# Designing a Minibinder against a Cupin Type-2 Domain-Containing Protein

The target is a cupin type-2 domain-containing protein from Bacteria.

Target sequence: MKKVNYRDIRPFPVDRPDASGVAARLLISRADGAPNFSMRMFELEPGGYTPRHSHPYEHLVFVLEGEGEVLLGGAFRPLAPGDAVFVPPDGEHQFRNTGGGTLRFLCLVPNASAVSDPLK

Starting binder sequence: DSELEREAREFLEMYERYREEFSSYSREFQELAERAAETAARYLRAAEEGDAGDAADRFLRVYELFIAVLF

Here is the predicted structure of the unmutated complex.
Amino acid sequence: MKKVNYRDIRPFPVDRPDASGVAARLLISRADGAPNFSMRMFELEPGGYTPRHSHPYEHLVFVLEGEGEVLLGGAFRPLAPGDAVFVPPDGEHQFRNTGGGTLRFLCLVPNASAVSDPLK
Amino acid sequence: DSELEREAREFLEMYERYREEFSSYSREFQELAERAAETAARYLRAAEEGDAGDAADRFLRVYELFIAVLF
């Protein structure tokens, strides 16, 4: 059993050449005994962006605060607090912070099974 | 032989494949990747010996963070 406030989990930078101004907090995962899903918080600084990529698994996203946009189906769509985003398996996506404050969203993914190539 | 053991082996193969590319990433990222690889190797050795509980937990904590930062 685990109860945690995301503010108490230190963010770790997402420091890839194809991302900017992004940090992650791993809130709940298999290490806590959660067998099916990983729950992460992502925080983007103003002007920050995640990689533009796809995965063979889905993402379930909930925007906690801030303003931005997400690439879905070849087009960027606005993000605001309270928005839920479903990224299907193999769906190309990218999140961008277009606001003046932190864009903060919760991201749920199925637990990783096999990792063949994290850079494709 | 378990699903987690297969995942740890596949992660180590990926880590070796991309080790040169990771050298252009931040020191913090490289340390996280190295720690994930170290805990994966320890877990696999412990699993062969039939007692992997603590080693699996250590691997999972580091590995799940590494996967999250690959976003």

Every structure here, and every change in binding, comes from a computational model that scored predicted interfaces; none of it was measured.

## 1. E7V

With E7V, the hold of the binder on the target was predicted to loosen relative to the current lead, which at this point was the starting design. The substitution was dropped.

E7 sits on the binder's first helix. In the lead, its side chain formed a salt bridge with the target's R30 and packed against the target's A112. For V7, the model gave no placement reliable enough to read contacts from. Valine carries no charge, so it cannot pair with R30, and the loss of that salt bridge probably contributed.

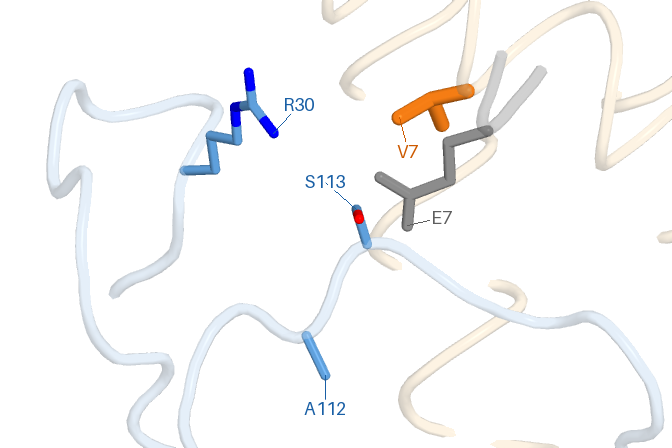
Close-up of E7V with target residues R30, A112 and S113; the old side chain is gray, the new one orange and the target's residues blue. In every panel, a dashed line is a polar contact in that particular model; some don't hold up in repeat predictions, and the text doesn't count them.

## 2. E21Q

The binder was altered by E21Q. Its grip on the target was thereby loosened, according to the model, and the starting design remained the lead.

E21 lies further along the first helix, where it packed against the target's L119. Q21 had no dependable modelled position. Glutamine is close to glutamate in size but lacks its charge. The lead showed no charged partner for E21, however, so the contacts do not explain the predicted loss.

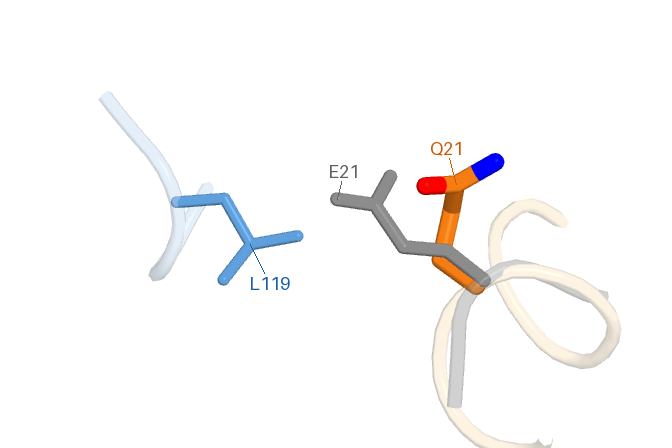
Close-up of E21Q, laid onto the earlier design's pose, with target residue L119.

## 3. Y25L

The effect of Y25L on binding, judged against the current lead, was a predicted reduction. Y25 was kept.

This residue is in the loop between the binder's first two helices. Its aromatic ring lay against R16 and P17 in a target loop. The model could not place L25 with confidence. Leucine is greasy but smaller and has no ring, so it probably covers this arginine-proline surface less well.

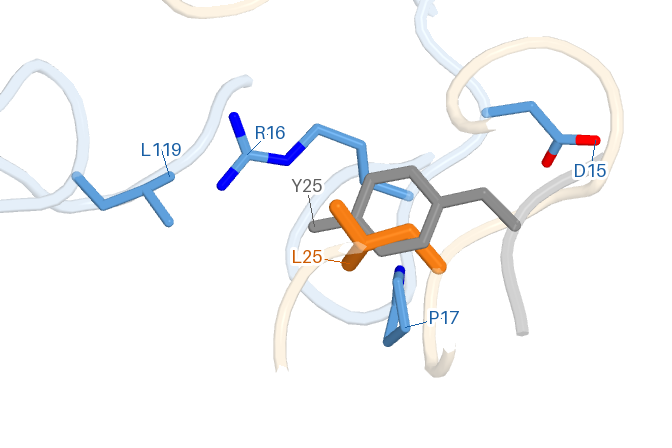
Close-up of Y25L with target residues D15, R16, P17 and L119.

## 4. E7K, F29W and E64Q

Curator note: with E7K, F29W and E64Q in place, the binder plausibly binds the target worse, by the model's estimate. None of the three was carried forward.

In the lead, E7 on the first helix and E64 on the third both formed salt bridges with the target's R30, and E64 also packed against S29. F29, on the second helix, came only marginally near the target's D15. No trustworthy contacts were available for K7, W29 or Q64. Lysine reverses the charge at position 7 and glutamine removes it at position 64, so poorer pairing with R30 is a likely factor. Because the substitutions came together, none can be blamed individually.

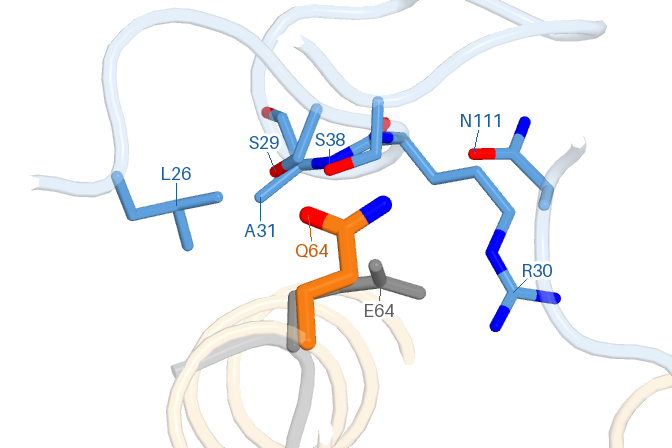
Close-up of E64Q, laid onto the earlier design's pose, with target residues including S29, R30 and A31.

## 5. D57Q

Relative to the current lead, D57Q seemed to favor complex formation with the target, as the model predicts it. This mutant became the new lead, so Q57 was carried forward.

D57 is on the third helix and had only a marginal contact with the target's A31. In the mutant, the Q57 side chain made a hydrogen bond to the backbone of A31. Elsewhere, the binder's E28 gained packing against the target's F12. Glutamine is longer than aspartate, which may have let it reach a backbone partner that D57 did not engage.

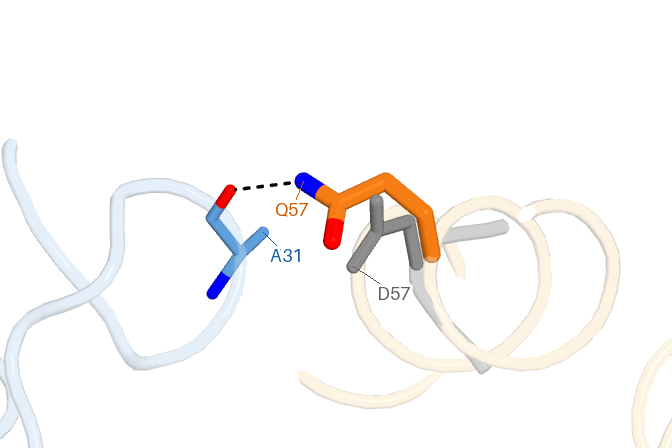
Close-up of D57Q with target residue A31.

## 6. I67Y

The I67Y mutant should bind the target less tightly than the current lead, according to the prediction. I67 was retained.

I67, on the third helix, packed against the target's A114. Y67 only grazed A114 and R40. The surroundings changed too: the binder's R61 gained packing against A31 and a salt bridge with D32, but E64 lost its packing on R30, and F71 lost F42 and T50 while gaining H55. Tyrosine is bulkier and more polar than isoleucine, so it probably suited the small, apolar A114 poorly.

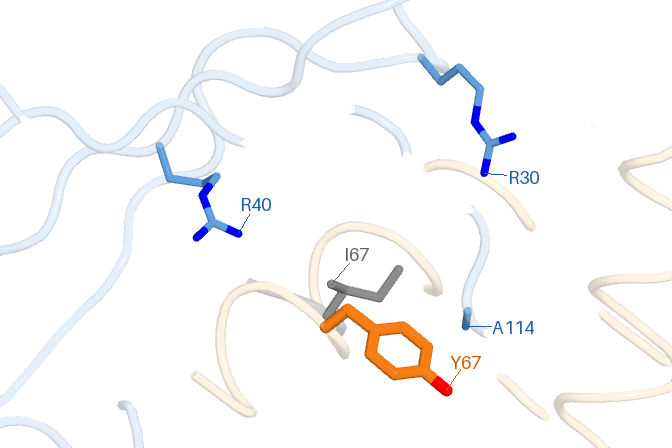
Close-up of I67Y with target residues R30, R40 and A114.

## 7. R27P, E28H and E64D

With R27P, E28H and E64D, the hold of the binder on the target was predicted to be about unchanged. The set was not adopted.

Positions 27 and 28 open the second helix. R27 had no steady target contact, and neither did P27. E28 packed against F12 but placed its negative charge near that of the target's D15; H28 packed against both F12 and P13. On the third helix, D64 kept the salt bridge with R30 and the packing on S29, and added a side-chain hydrogen bond to the backbone of R30. Aspartate retains glutamate's charge, which may explain why the pairing survived. The individual effects cannot be separated.

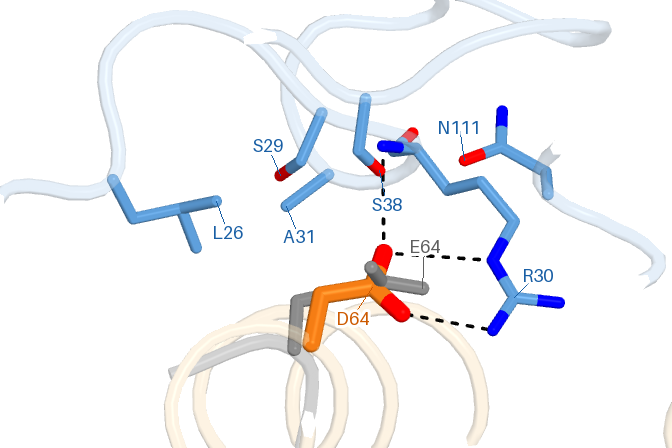
Close-up of E64D with target residues including L26, S29 and R30.

## 8. E21M, E64S and V69L

The binder was altered by E21M, E64S and V69L. Its grip on the target was thereby loosened in the model's estimate, and the D57Q design stayed in the lead.

M21 still packed against L119, and L69, on the third helix, still packed against F12. The clearest change was at position 64: S64 lost the salt bridge with R30 and had only marginal contacts with L26, S29 and A31. The binder's L65 also lost its packing on L26. Serine is short and uncharged, so E64S is the likeliest contributor, though the trial does not isolate it.

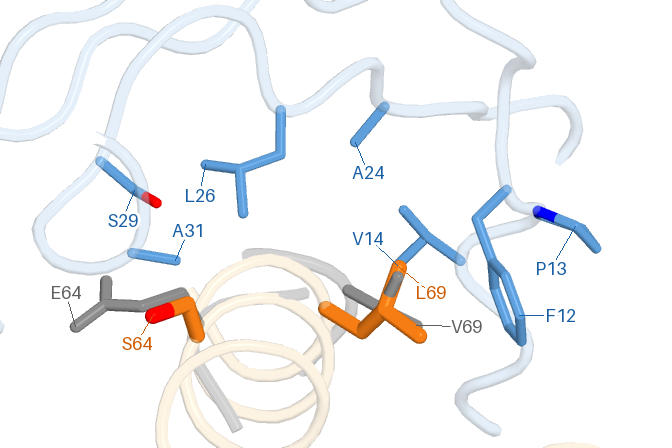
Close-up of E64S and V69L with target residues including F12, S29 and A31.

## 9. E7M, F22L and V69W

The effect of E7M, F22L and V69W on binding, judged against the current lead, was a large predicted reduction. All three were left out.

E7 still paired with the target's R30 in the lead, F22 on the first helix barely reached L119, and V69 packed against F12. The model offered no firm position for any of the three replacements. Methionine cannot form the salt bridge that E7 made, which may account for part of the loss. The shares of F22L and V69W remain unknown.

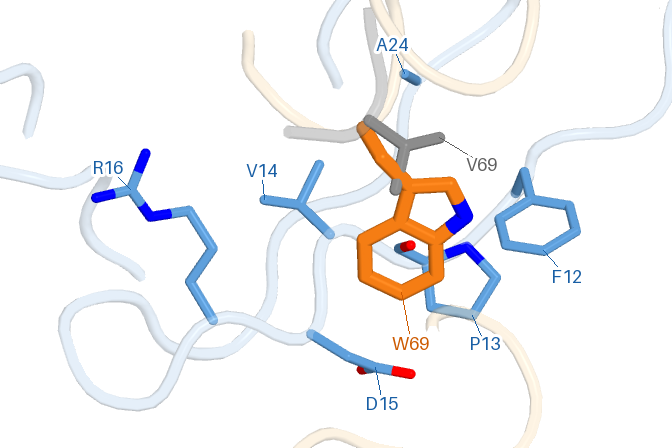
Close-up of V69W, laid onto the earlier design's pose, with target residues including F12, V14 and D15.

## 10. S26G, R27P and E28H

Curator note: with S26G, R27P and E28H in place, the binder plausibly binds the target much better, by prediction. All three were carried forward in a new lead that also kept Q57.

S26, in the loop before the second helix, had used its side chain to contact the target's D15. G26 instead made a backbone-to-backbone hydrogen bond with D15. P27 came only marginally near that residue. H28 packed against F12, P13 and D15, and its backbone also hydrogen-bonded to D15, as did the backbone of F29. The binder's Y18 gained packing on P118. Replacing E28 removed a negative charge close to D15, a plausible source of relief, but the trial does not divide the credit among the three.

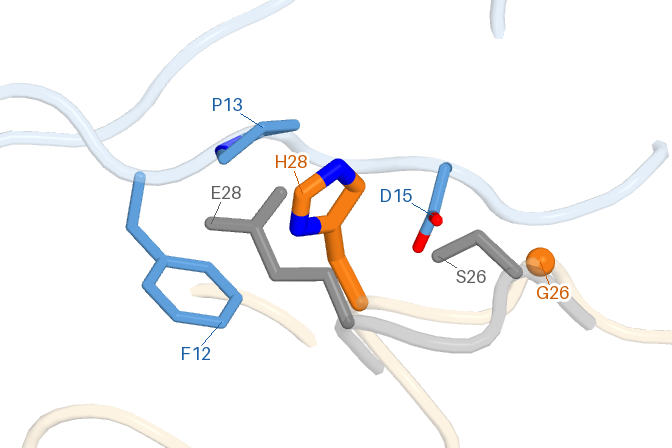
Close-up of E28H and S26G with target residues F12, P13 and D15.

## 11. H28E

Relative to the current lead, H28E seemed to disfavor complex formation with the target strongly, in the model's view. H28 stayed.

E28 kept the packing on F12 and P13 but lost both the packing on D15 and the backbone hydrogen bond to it. F29 lost its backbone hydrogen bond to D15 as well. Glutamate returns a negative charge beside the acidic D15, and repulsion is the likely reason. Here the substitution was made alone, so the predicted loss belongs to position 28 in this G26 and P27 setting.

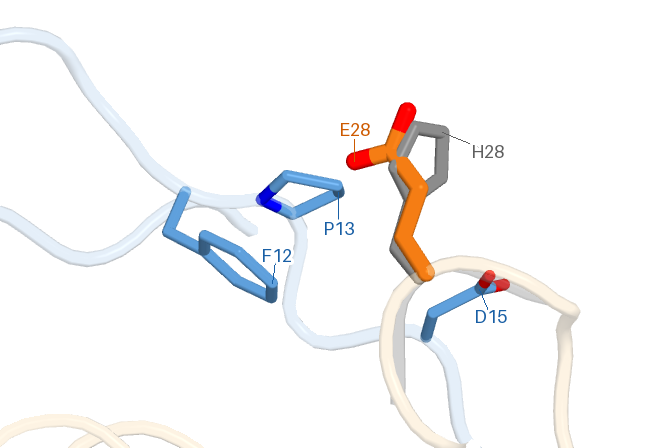
Close-up of H28E with target residues F12, P13 and D15.

## 12. Y18R, G26S and E64D

The Y18R, G26S and E64D mutant should bind the target far less tightly than the current lead, according to the model. It was set aside.

Y18, on the first helix, had hydrogen-bonded to D117 and packed against D117, P118 and L119; R18 only brushed P118. S26 regained side-chain contacts with D15, but H28 lost its backbone hydrogen bond there. D64 kept its salt bridge with R30. M14 and E21 also lost their packing on P118 and L119. Arginine lacks tyrosine's aromatic ring, which may explain the weaker packing at position 18, although G26S could have contributed.

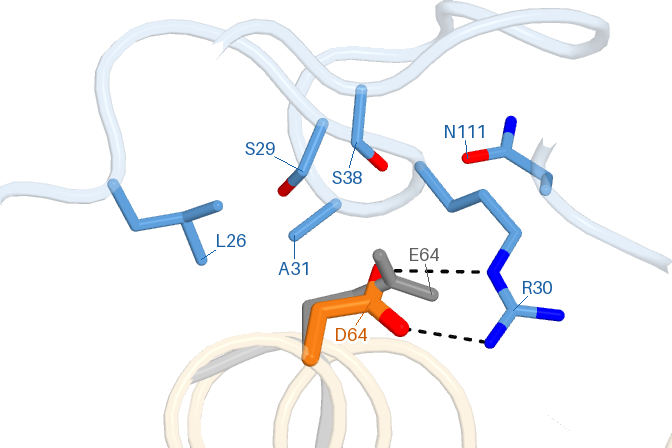
Close-up of E64D with target residues including S29, R30 and A31.

## 13. E3Q, E10K and E64D

With E3Q, E10K and E64D, the hold of the binder on the target was predicted to be about unchanged. The lead was not replaced.

E3 and E10 are on the first helix, and neither had a steady target contact. Q3 had none either, while K10 came marginally near V115. D64 preserved the salt bridge with R30, packed against L26 and S29, and hydrogen-bonded through its side chain to the backbone of R30. The retained negative charge at position 64 fits the neutral prediction.

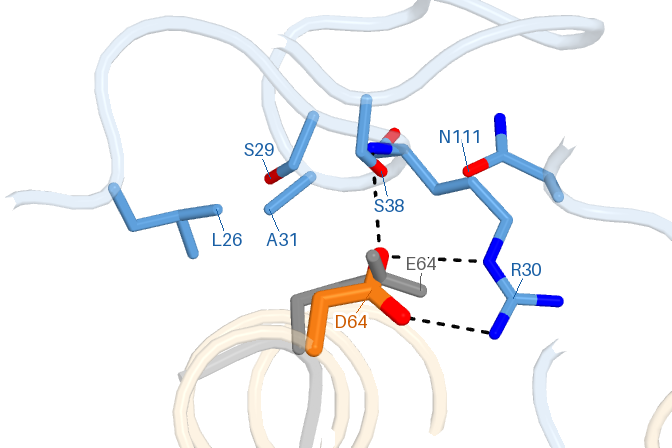
Close-up of E64D with target residues including L26, S29 and R30.

## 14. E10K, F22W and E64D

The binder was altered by E10K, F22W and E64D. Its grip on the target was thereby tightened, the model predicted, and all three joined the new lead.

Neither K10 nor W22 made a steady target contact. D64 again kept the salt bridge with R30, the packing on L26 and S29, and the hydrogen bond to R30's backbone. Elsewhere, R61 gained packing on A31, and F71 gained V14 and V22. E10K and E64D had also appeared in the previous, neutral mutant, which hints that F22W mattered. Its own contacts do not show how, and the trial does not isolate it.

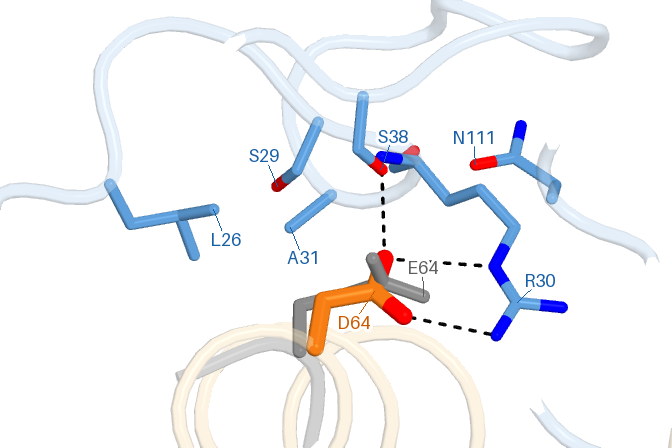
Close-up of E64D with target residues including L26, S29 and R30.

## 15. L4I, G26R and D64E

The effect of L4I, G26R and D64E on binding, judged against the current lead, was a large predicted reduction. None was kept.

L4, near the start of the first helix, barely met the target's R30. G26 held its backbone hydrogen bond with D15, and D64 held its contacts around R30. The model found no reliable positions for the replacements. Glutamate at position 64 had served in earlier leads, so it seems an unlikely sole cause. Arginine is far bulkier than glycine and may have disturbed the close approach to D15, but that remains a guess.

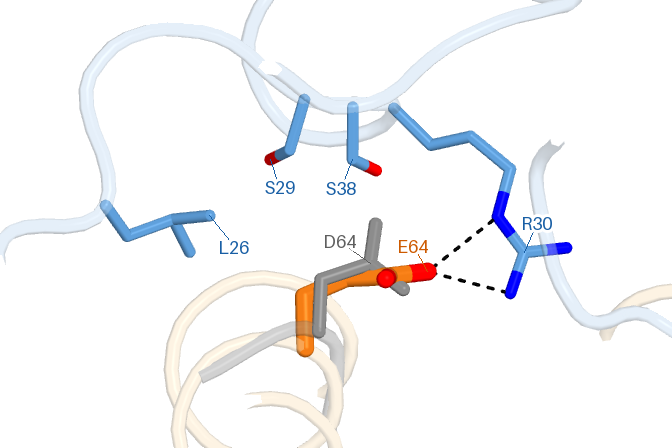
Close-up of D64E with target residues L26, S29, R30 and S38.

## 16. E7P, L70Q and F71Y

Curator note: with E7P, L70Q and F71Y in place, the binder plausibly binds the target much worse, as computed. The lead was unchanged.

The whole modelled pose shifted. P7 lost the salt bridge with R30. Q70 kept the backbone hydrogen bond to R16 and also packed on that residue. F71, at the binder's C-terminal end, had packed against V14, V22, F42, T50, P51 and H53; Y71 packed instead against H55, P118 and L119. Tyrosine's added polar group may suit the largely apolar site less well, but E7P could equally have driven the shift.

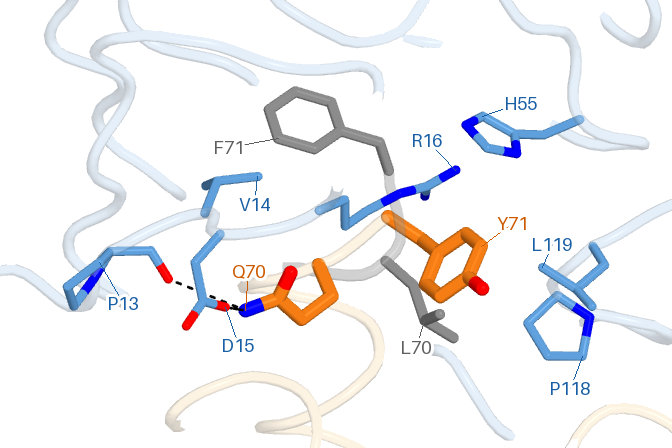
Close-up of F71Y and L70Q with target residues including V14, R16, H55 and P118.

## The final design

The mutant from trial 14 finished as the overall best, with predicted binding far better than that of the starting design. It combines E10K, F22W, S26G, R27P, E28H, D57Q and E64D.

Final binder sequence: DSELEREARKFLEMYERYREEWSSYGPHFQELAERAAETAARYLRAAEEGDAGDAAQRFLRVYDLFIAVLF

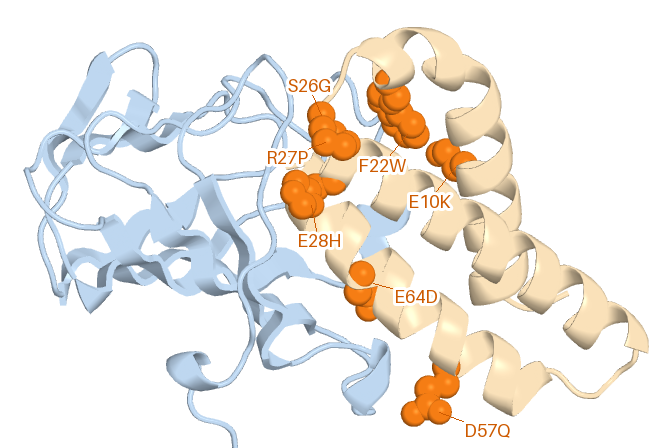
The whole final complex, with the target pale blue, the binder pale orange and the side chains that differ from the start shown as orange spheres.

## What this target wants from a binder

The predictions favor acidic side chains facing the target's R30. At position 7, glutamate outlasted valine, lysine, methionine and proline, though only valine was tested alone. At position 64, glutamate and aspartate both kept the salt bridge, while glutamine and serine appeared only in losing combinations.

Around the target's D15, they favor a close backbone approach and no added negative charge. Histidine at position 28 clearly outperformed glutamate once G26 and P27 were present. Glycine at 26 looks helpful, but it was never tested by itself.

The apolar parts of the target call for matching side chains: L32, L65 and V69 around F12, and F71 among V14, V22 and F42. Y25 suits R16 and P17 better than leucine does, and I67 suits A114 better than tyrosine does. Q57 adds a useful hydrogen bond to A31's backbone. Tryptophan at 22 belongs to the best design, for reasons its contacts leave open.

What to avoid, as far as the predictions go, is losing the charge pairing with R30, placing an acid at position 28 beside D15, and trading well-packed apolar or aromatic side chains for poorly matched ones.